The target is the ImmA/IrrE family metallo-endopeptidase from Alicyclobacillus sendaiensis.

Target sequence: MLGHFINHVETFFKDMGVSSPRELDFKALAASNSAKLLYVPRKSHAITICRNDGSIEHICVVNSKEKQDVQRVHASREIAHTFLHAGSQTKMVDIFRVFQEPQVIQLAGHIFAPSFLLREYFKWISPCSDDCVEFLANEFCVTREAMRQRINDFLLRTFF

Starting minibinder sequence: MNLKARVTFPDNSFEAIVHIESKLDTIEDMKKEVKKLILEDIENFSSLTKEEKEKLKKYGPKIEILGIEN

Structure prediction before any mutation:
């Protein structure tokens, strides 16, 4: 299940010709899933509306008062929520009520720092080096904590 | 902590799921927070008509807290 969404996100950016972190277009990714991505001075959150005819609308709100690196982490997490909570039925909501924040964080990591971009960086910087987290956090414009977690997840999946 | 809530329009014409990081400690305060977010975001919902938006403002949504994580 999560692997399907990861593959979708990675393929979306590859198909757009993304070759660097600055080319990651979060608004375009959100729009591909029928979501608006809004930057306003309110707490970050995600809303999914399900109409009786089965149509779905998502809104992702990112708090514009936060620093840019925090905004990108929040945007990625709110967009991840829209992918992982696709169901509109009451029973589907109950099935996914325990849908975990770790899964959201993992998918968000592929949004703000896709594996195919990380692999290009890892050709010349060791993921185990003391400076790697700081360097990549700056390259991808995300918090050091978010990048550390993303790199750890990348390495874990590499050694399956 | 991450809050998940179901939101229903009073006449059941639609429902919504809200995800938000919350530091509030009572269910009633969490419901108030979700209601505030819905009403603040209402003009951004393209799928709602002007009449639907006005009804939501007038009667308010019904809020059910589904889960709390972290």
């Amino acid at each position: 299940m999560l692997g399907h969404f990861i593959n979708h996100v990675e393929t979306f950016f590859k198909d757009m010709g993304v070759s660097s972190p600055r080319e990651l277009d979060f608004k375009a990714l959100a729009a591909s899933n029928s979501a608006k991505l809004l930057y306003v001075p309110r707490k970050s959150h995600a809303i999914t509306i399900c109409r009786n005819d089965g149509s779905i609308e998502h809104i992702c709100v990112v708090n514009s008062k936060e620093k840019q690196d925090v905004q990108r982490v929040h945007a990625s997490r709110e967009i991840a929520h829209t992918f992982l909570h696709a169901g509109s039925q009451t029973k589907m909501v109950d099935i996914f009520r325990v849908f975990q924040e770790p899964q959201v964080i993992q998918l968000a990591g592929h949004i703000f720092a896709p594996s195919f971009l990380l692999r290009e960086y890892f050709k010349w910087i060791s993921p185990c080096s003391d400076d790697c987290v700081e360097f990549l956090a700056n390259e991808f414009c995300v918090t050091r904590e978010a990048m550390r977690q993303r790199i750890n997840d990348f390495l874990l999946r590499t050694f399956f | 902590m991450n809050l998940k809530a179901r939101v229903t329009f009073p006449d059941n014409s639609f429902e919504a799921i809200v995800h938000i990081e919350s530091k509030l400690d009572t269910i009633e305060d969490m419901k108030k927070e979700v209601k505030k977010l819905i009403l603040e975001d209402i003009e951004n919902f393209s799928s709602l008509t002007k009449e639907e938006k006005e009804k939501l403002k007038k009667y308010g949504p019904k809020i059910e807290i589904l889960g709390i994580e972290n």

All structures and binding effects described here were computed rather than measured, and they may be mistaken.

## Mutant 1: V18R

With V18R, the binder was predicted to hold the target far more weakly than the starting design did. Val18, on the binder's second strand, had rested against target Ile47, whereas Arg18 could not be placed reliably. A long, charged side chain probably suited this hydrophobic spot poorly, and valine was kept.

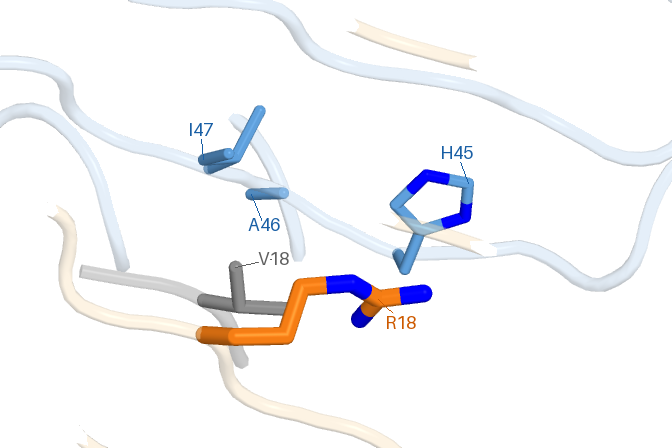
V18R, with the old side chain in gray, the new one in orange, and target His45, Ala46 and Ile47 in blue. In every panel, a dashed line is a polar contact in that particular model; the discussion ignores those that don't recur across predictions.

## Mutant 2: K4Q+N12S+A16Y

Under K4Q+N12S+A16Y, predicted affinity went down. On the binder's second strand, Tyr16 touched target Ile47 as well as alanine's partner, Ile49, but binder Phe14 lost its own contact with Ile49, suggesting crowding. Ser12 lacked the backbone hydrogen bond from Asn12 to target Asn52, while position 4 on the first strand only grazed the target either way. No single substitution could be blamed, and none was kept.

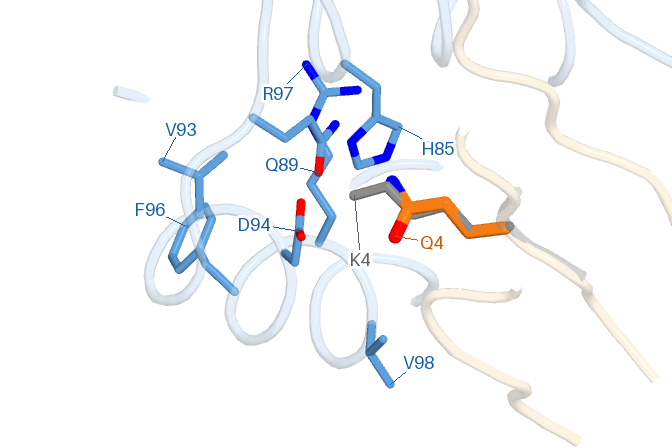
K4Q, with nearby target residues including His85, Val93, Phe96, Arg97 and Val98.

## Mutant 3: K4E+I17V+E69K

The prediction placed K4E+I17V+E69K level with the starting design, which remained the best design so far. Binder Val17 preserved the backbone pairing with target Thr48, as might be expected of another strand-favoring residue, and touched target Met92 and Ile95. On the binder's third strand, Lys69 still met target Phe99 but exchanged a hydrogen bond to target Glu101 for packing. Position 4 remained peripheral.

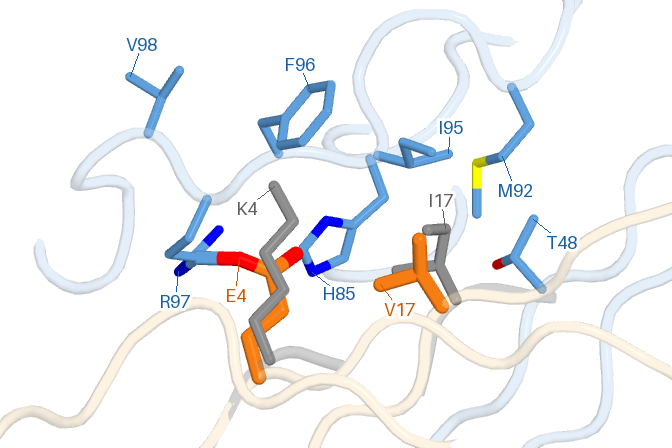
I17V and K4E, with target residues including Thr48, His85, Met92 and Ile95.

## Mutant 4: F14L+E43D+N44Y

F14L+E43D+N44Y was predicted to enhance affinity and became the best design so far. Tyr44, on the binder's first helix, kept asparagine's contacts with target Lys36 and Leu38, adding packing against Ile59 and a hydrogen bond to Arg42. Binder Leu14 touched target Ile49 and Arg51 as phenylalanine had, and position 43 had no lasting contact. Tyrosine's reach offered a plausible explanation, although it was not tested alone.

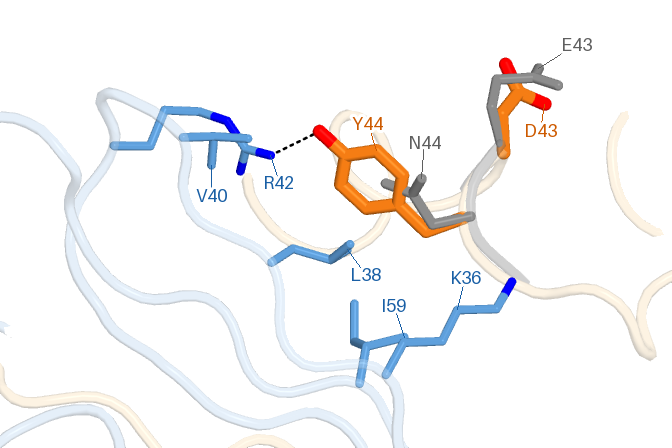
N44Y and E43D, with target Lys36, Leu38, Val40, Arg42 and Ile59.

## Mutant 5: L14A

With L14A added, the target was expected to be held more tightly, so the substitution was carried forward. Binder Ala14 still touched target Arg51 but left Ile49, which binder Phe9 now contacted. The smaller side chain may have made room for that ring. Binder Tyr44 lost its contacts with target Arg42 and Ile59, however, so the contacts explained the gain only partly.

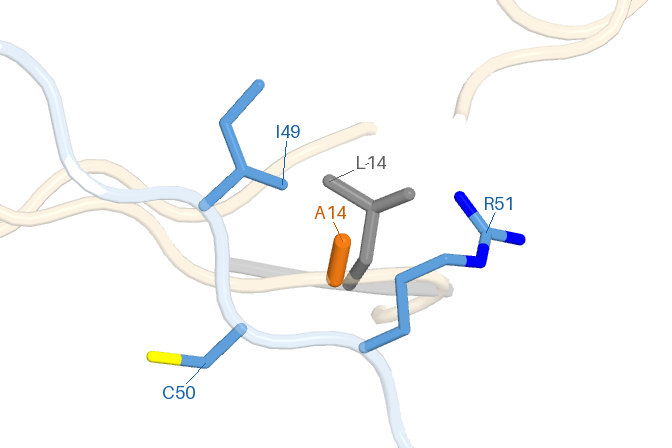
L14A beside target Ile49, Cys50 and Arg51.

## Mutant 6: A14F+E21Q+E40D

Modelled affinity fell under A14F+E21Q+E40D, and the mutant was set aside. Binder Phe14 took over from Phe9 on target Ile49. Two salt bridges disappeared: neutral Gln21 in a binder loop could not form one with target Arg77, and Asp40 on the first helix, perhaps too short, merely leaned against target Arg42. Either loss may have contributed.

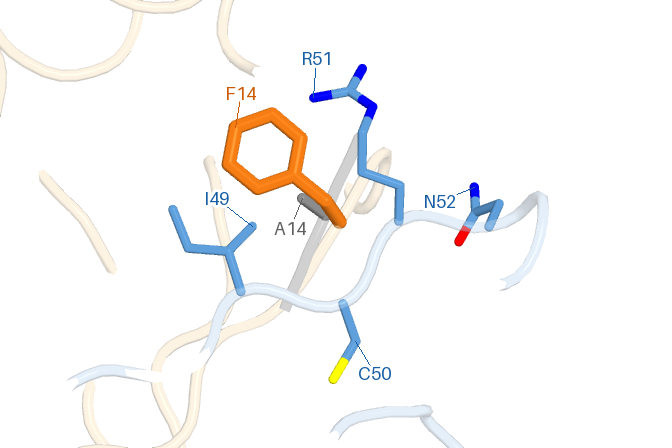
A14F beside target Ile49, Cys50, Arg51 and Asn52.

## Mutant 7: A16W+I20L+E64D

In predicted binding, A16W+I20L+E64D came far below the best design so far. Binder Leu20 kept isoleucine's contacts with target Lys43 and His45, and position 64 on the third strand lost only a glancing contact with target Arg97. Trp16 spread across target Ile47 and Ile49, where alanine had touched only the latter. As with tyrosine, excess bulk was a likely but unisolated cause.

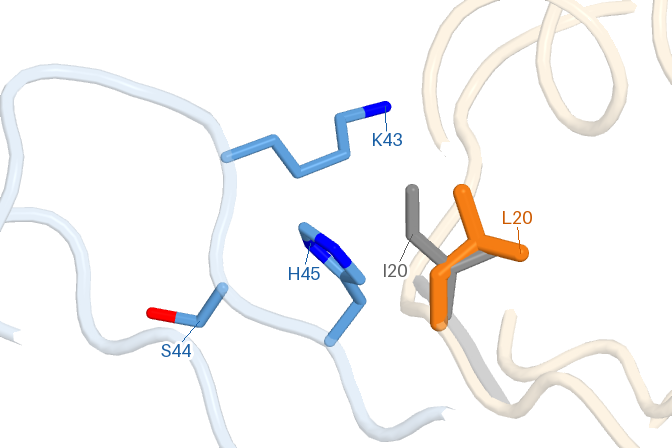
I20L beside target Lys43, Ser44 and His45.

## Mutant 8: E21D+E40V+D41E

E21D+E40V+D41E was computed to lower affinity. On the binder's first helix, the longer Glu41 kept aspartate's interactions and added packing against target His45 and Ile59. However, Val40 gave up the salt bridge to target Arg42, and Asp21 the one to target Arg77. Binder Ser46 also lost its hydrogen bond to target Lys36. The extra packing apparently did not repay these polar losses.

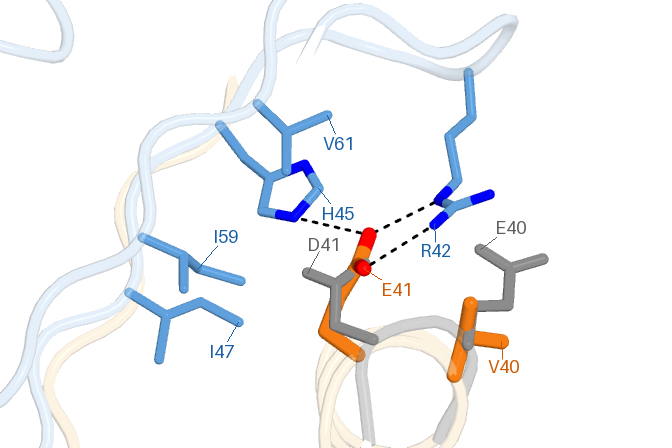
D41E and E40V, with target Arg42, His45, Ile47, Ile59 and Val61.

## Mutant 9: L3I

With L3I, the binder was predicted to hold the target about as tightly as before, and the substitution was not adopted here. Neither leucine nor isoleucine at this first-strand position made a persistent target contact. Neighboring Lys4 gained a contact with target Phe96, without evident benefit.

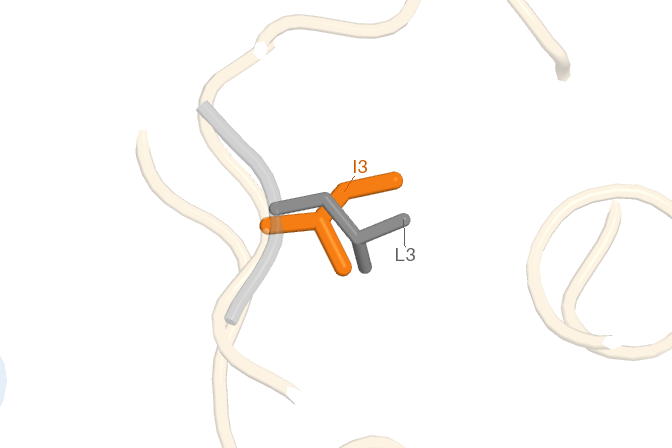
L3I, with no target residue near enough to be drawn.

## Mutant 10: N2T+S47D+T49S

Under N2T+S47D+T49S, computed affinity declined. Ser47, in the loop after the binder's first helix, had hydrogen-bonded to target Arg51 and Glu57. Asp47 lost those bonds and brought a negative charge close to Glu57, making repulsion a reasonable explanation. Binder Thr2 gained a hydrogen bond to target Glu101, while position 49 stayed out of contact.

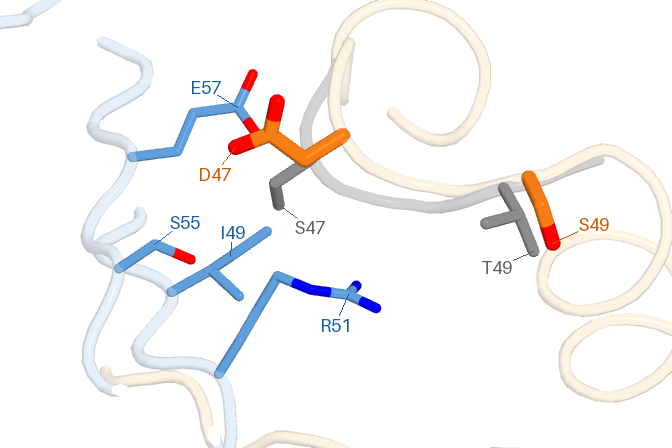
S47D and T49S, with target Ile49, Arg51, Ser55 and Glu57.

## Mutant 11: S22D+F45K+L66V

The prediction put S22D+F45K+L66V below the best design so far. Binder Phe45 had covered target Ile47, Ile49 and Ile59 from its loop, whereas Lys45 reached only Ile59. Shortening binder Leu66 removed a contact with target Arg97. Although Asp22 gained a salt bridge to target Lys43, this probably could not offset losing a broad ring from a hydrophobic patch.

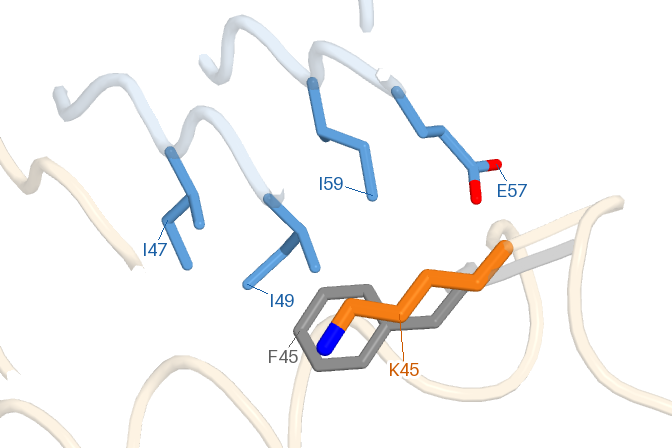
F45K beside target Ile47, Ile49, Glu57 and Ile59.

## Mutant 12: R6W+V18L+E21Q

R6W+V18L+E21Q was predicted to preserve affinity and was not carried forward. On the binder's first strand, Trp6 removed a positive charge near target Arg97 and touched target Ile95. Gln21 traded the salt bridge with target Arg77 for packing. Leu18 maintained the contact with target Ile47, suggesting that another aliphatic residue could fit there, though gains and losses may have cancelled.

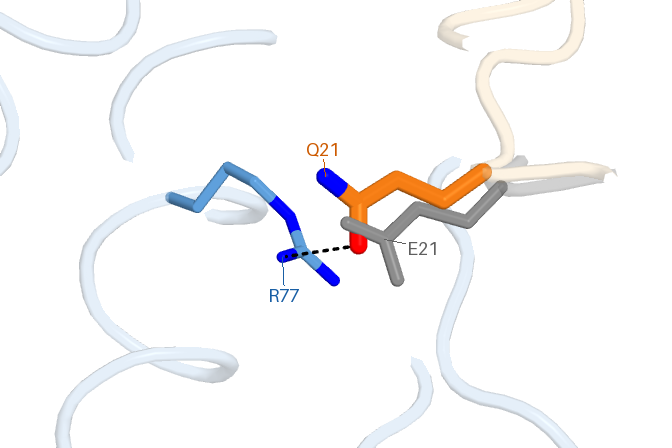
E21Q beside target Arg77.

## Mutant 13: A16E

With A16E, the target was expected to be held far more weakly. Binder Glu16 lay against target Ile47 and Ile49, where alanine had met Ile49 alone. Placing a carboxylate among hydrophobic side chains probably cost it water without supplying a charged partner. Here position 16 was changed alone, strengthening the case for a small, nonpolar residue.

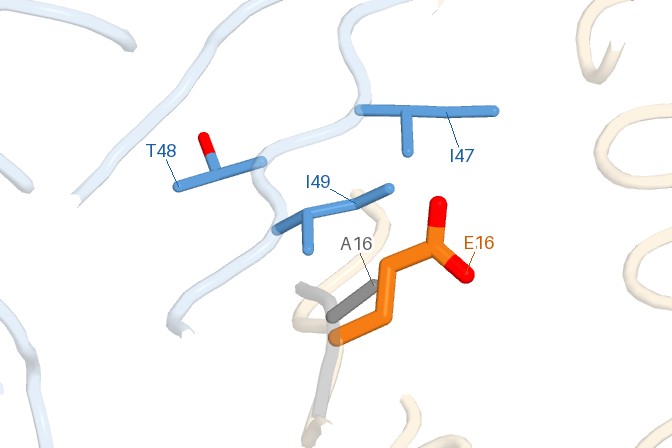
A16E beside target Ile47, Thr48 and Ile49.

## Mutant 14: L3I+A14F+E21D

Under L3I+A14F+E21D, predicted affinity rose, giving a new best design so far. Binder Phe14 rested on target Ile49 rather than Arg51, and Ile3 stayed away from the target. Asp21 lost glutamate's links to target Lys43 and Arg77 and sat near the like-charged Glu78. Elsewhere, binder Asn2, Ser13 and His19 gained hydrogen bonds to target His85, Asn52 and Glu78, respectively.

Those bonds may have helped, but each substitution had already appeared in a neutral or unfavorable mutant. The contacts did not clearly explain why this combination differed.

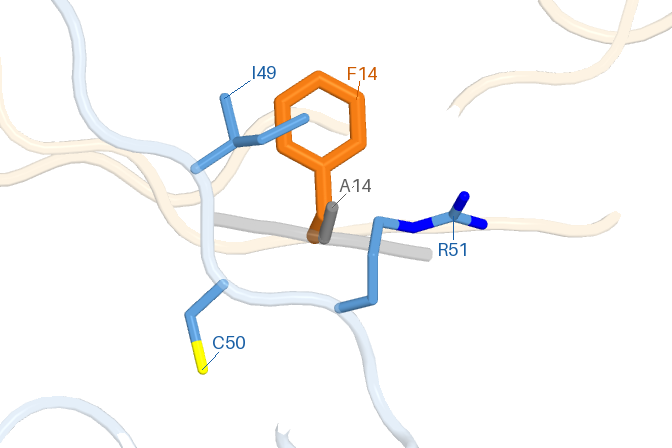
A14F beside target Ile49, Cys50 and Arg51.

## Mutant 15: F14L+D25N+I68K

Modelled binding for F14L+D25N+I68K fell far below that of the best design so far. Binder Leu14 kept target Ile49 and added Arg51, while Asn25 in a loop and Lys68 on the third strand made no lasting target contact. Binder His19 lost its hydrogen bonds to target Glu78 and His81. Since Leu14 had belonged to an earlier improvement, the size of the drop was hard to explain from contacts.

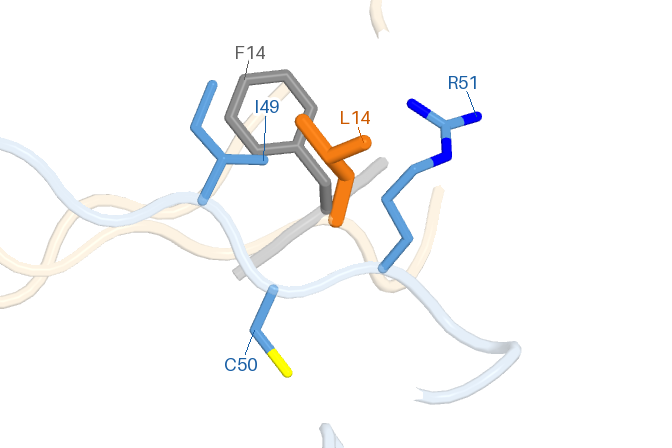
F14L beside target Ile49, Cys50 and Arg51.

## Mutant 16: H19D+L37A+E69L

H19D+L37A+E69L was predicted to reduce affinity. On the binder's second strand, Asp19 retained the backbone pairing with target Ala46 but lost histidine's hydrogen bonds to target Glu78 and His81. Ala37 on the first helix scarcely reached target His45, which leucine had rested against. Either loss could have outweighed the new contact between binder Leu69 and target Val98.

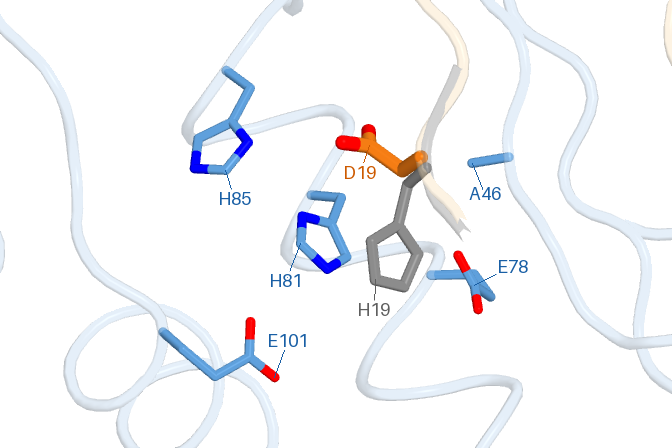
H19D with target Ala46, Glu78, His81, His85 and Glu101.

## Mutant 17: E15I+H19W+F45Y

With E15I+H19W+F45Y, the predicted hold on the target weakened, and the mutant was not kept. Binder Ile15 preserved the backbone pairing with target Cys50. Trp19 still hydrogen-bonded to target His81 and reached Glu101, but lost the bond to Glu78. Binder Tyr45 no longer touched target Ile47 or Glu57, perhaps because its hydroxyl shifted the ring. Either aromatic substitution could have been responsible.

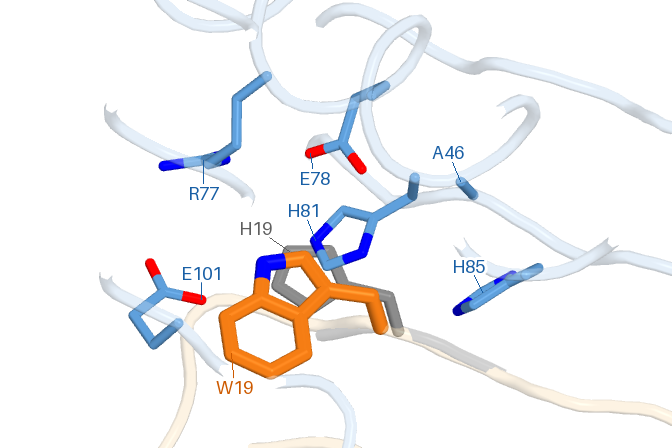
H19W with target Ala46, Arg77, Glu78, His81, His85 and Glu101.

## The final design and what the target wants

The best design overall was mutant 14, predicted to bind far better than the start, with a confidently modelled interface. It carried L3I+E21D+E43D+N44Y, position 14 having returned to phenylalanine.

Final sequence: MNIKARVTFPDNSFEAIVHIDSKLDTIEDMKKEVKKLILEDIDYFSSLTKEEKEKLKKYGPKIEILGIEN

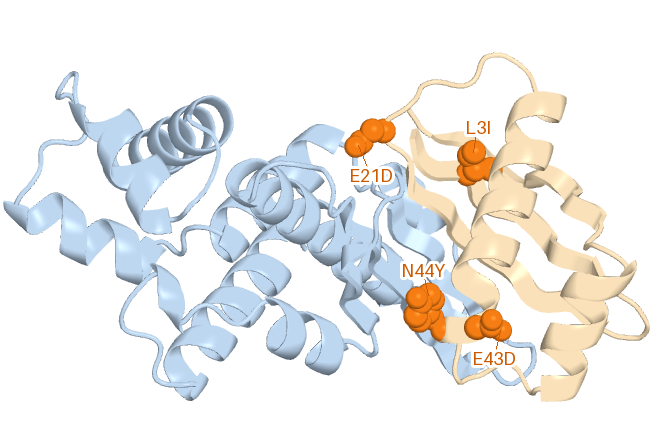
The final complex, with the target in pale blue, the binder in pale orange and side chains that differ from the start as orange spheres.

The predictions favored a binder whose second strand paired with a target strand, joining the backbones of binder residues 15, 17 and 19 to target Cys50, Thr48 and Ala46. Beside this pairing, target Ile47, Ile49 and Ile59 called for well-fitted nonpolar side chains on the binder: a small alanine at 16, an aliphatic residue at 18 and phenylalanine at 45. The preference at binder position 14 depended on context, and Tyr44 was favored as part of a combination.

Around that patch, the favored designs kept binder His19 near target Glu78 and His81, Leu37 against target His45, acidic Glu40 and Asp41 paired with target Arg42, and small, polar Ser46 and Ser47 bonded to target Lys36 and Glu57. The clearest things to avoid were glutamate at 16 and arginine at 18, each a charge placed by the hydrophobic patch. With less certainty, because other substitutions accompanied them, the predictions also disfavored large rings at 16, an acid at 47, and replacing binder His19, Glu40 or Phe45.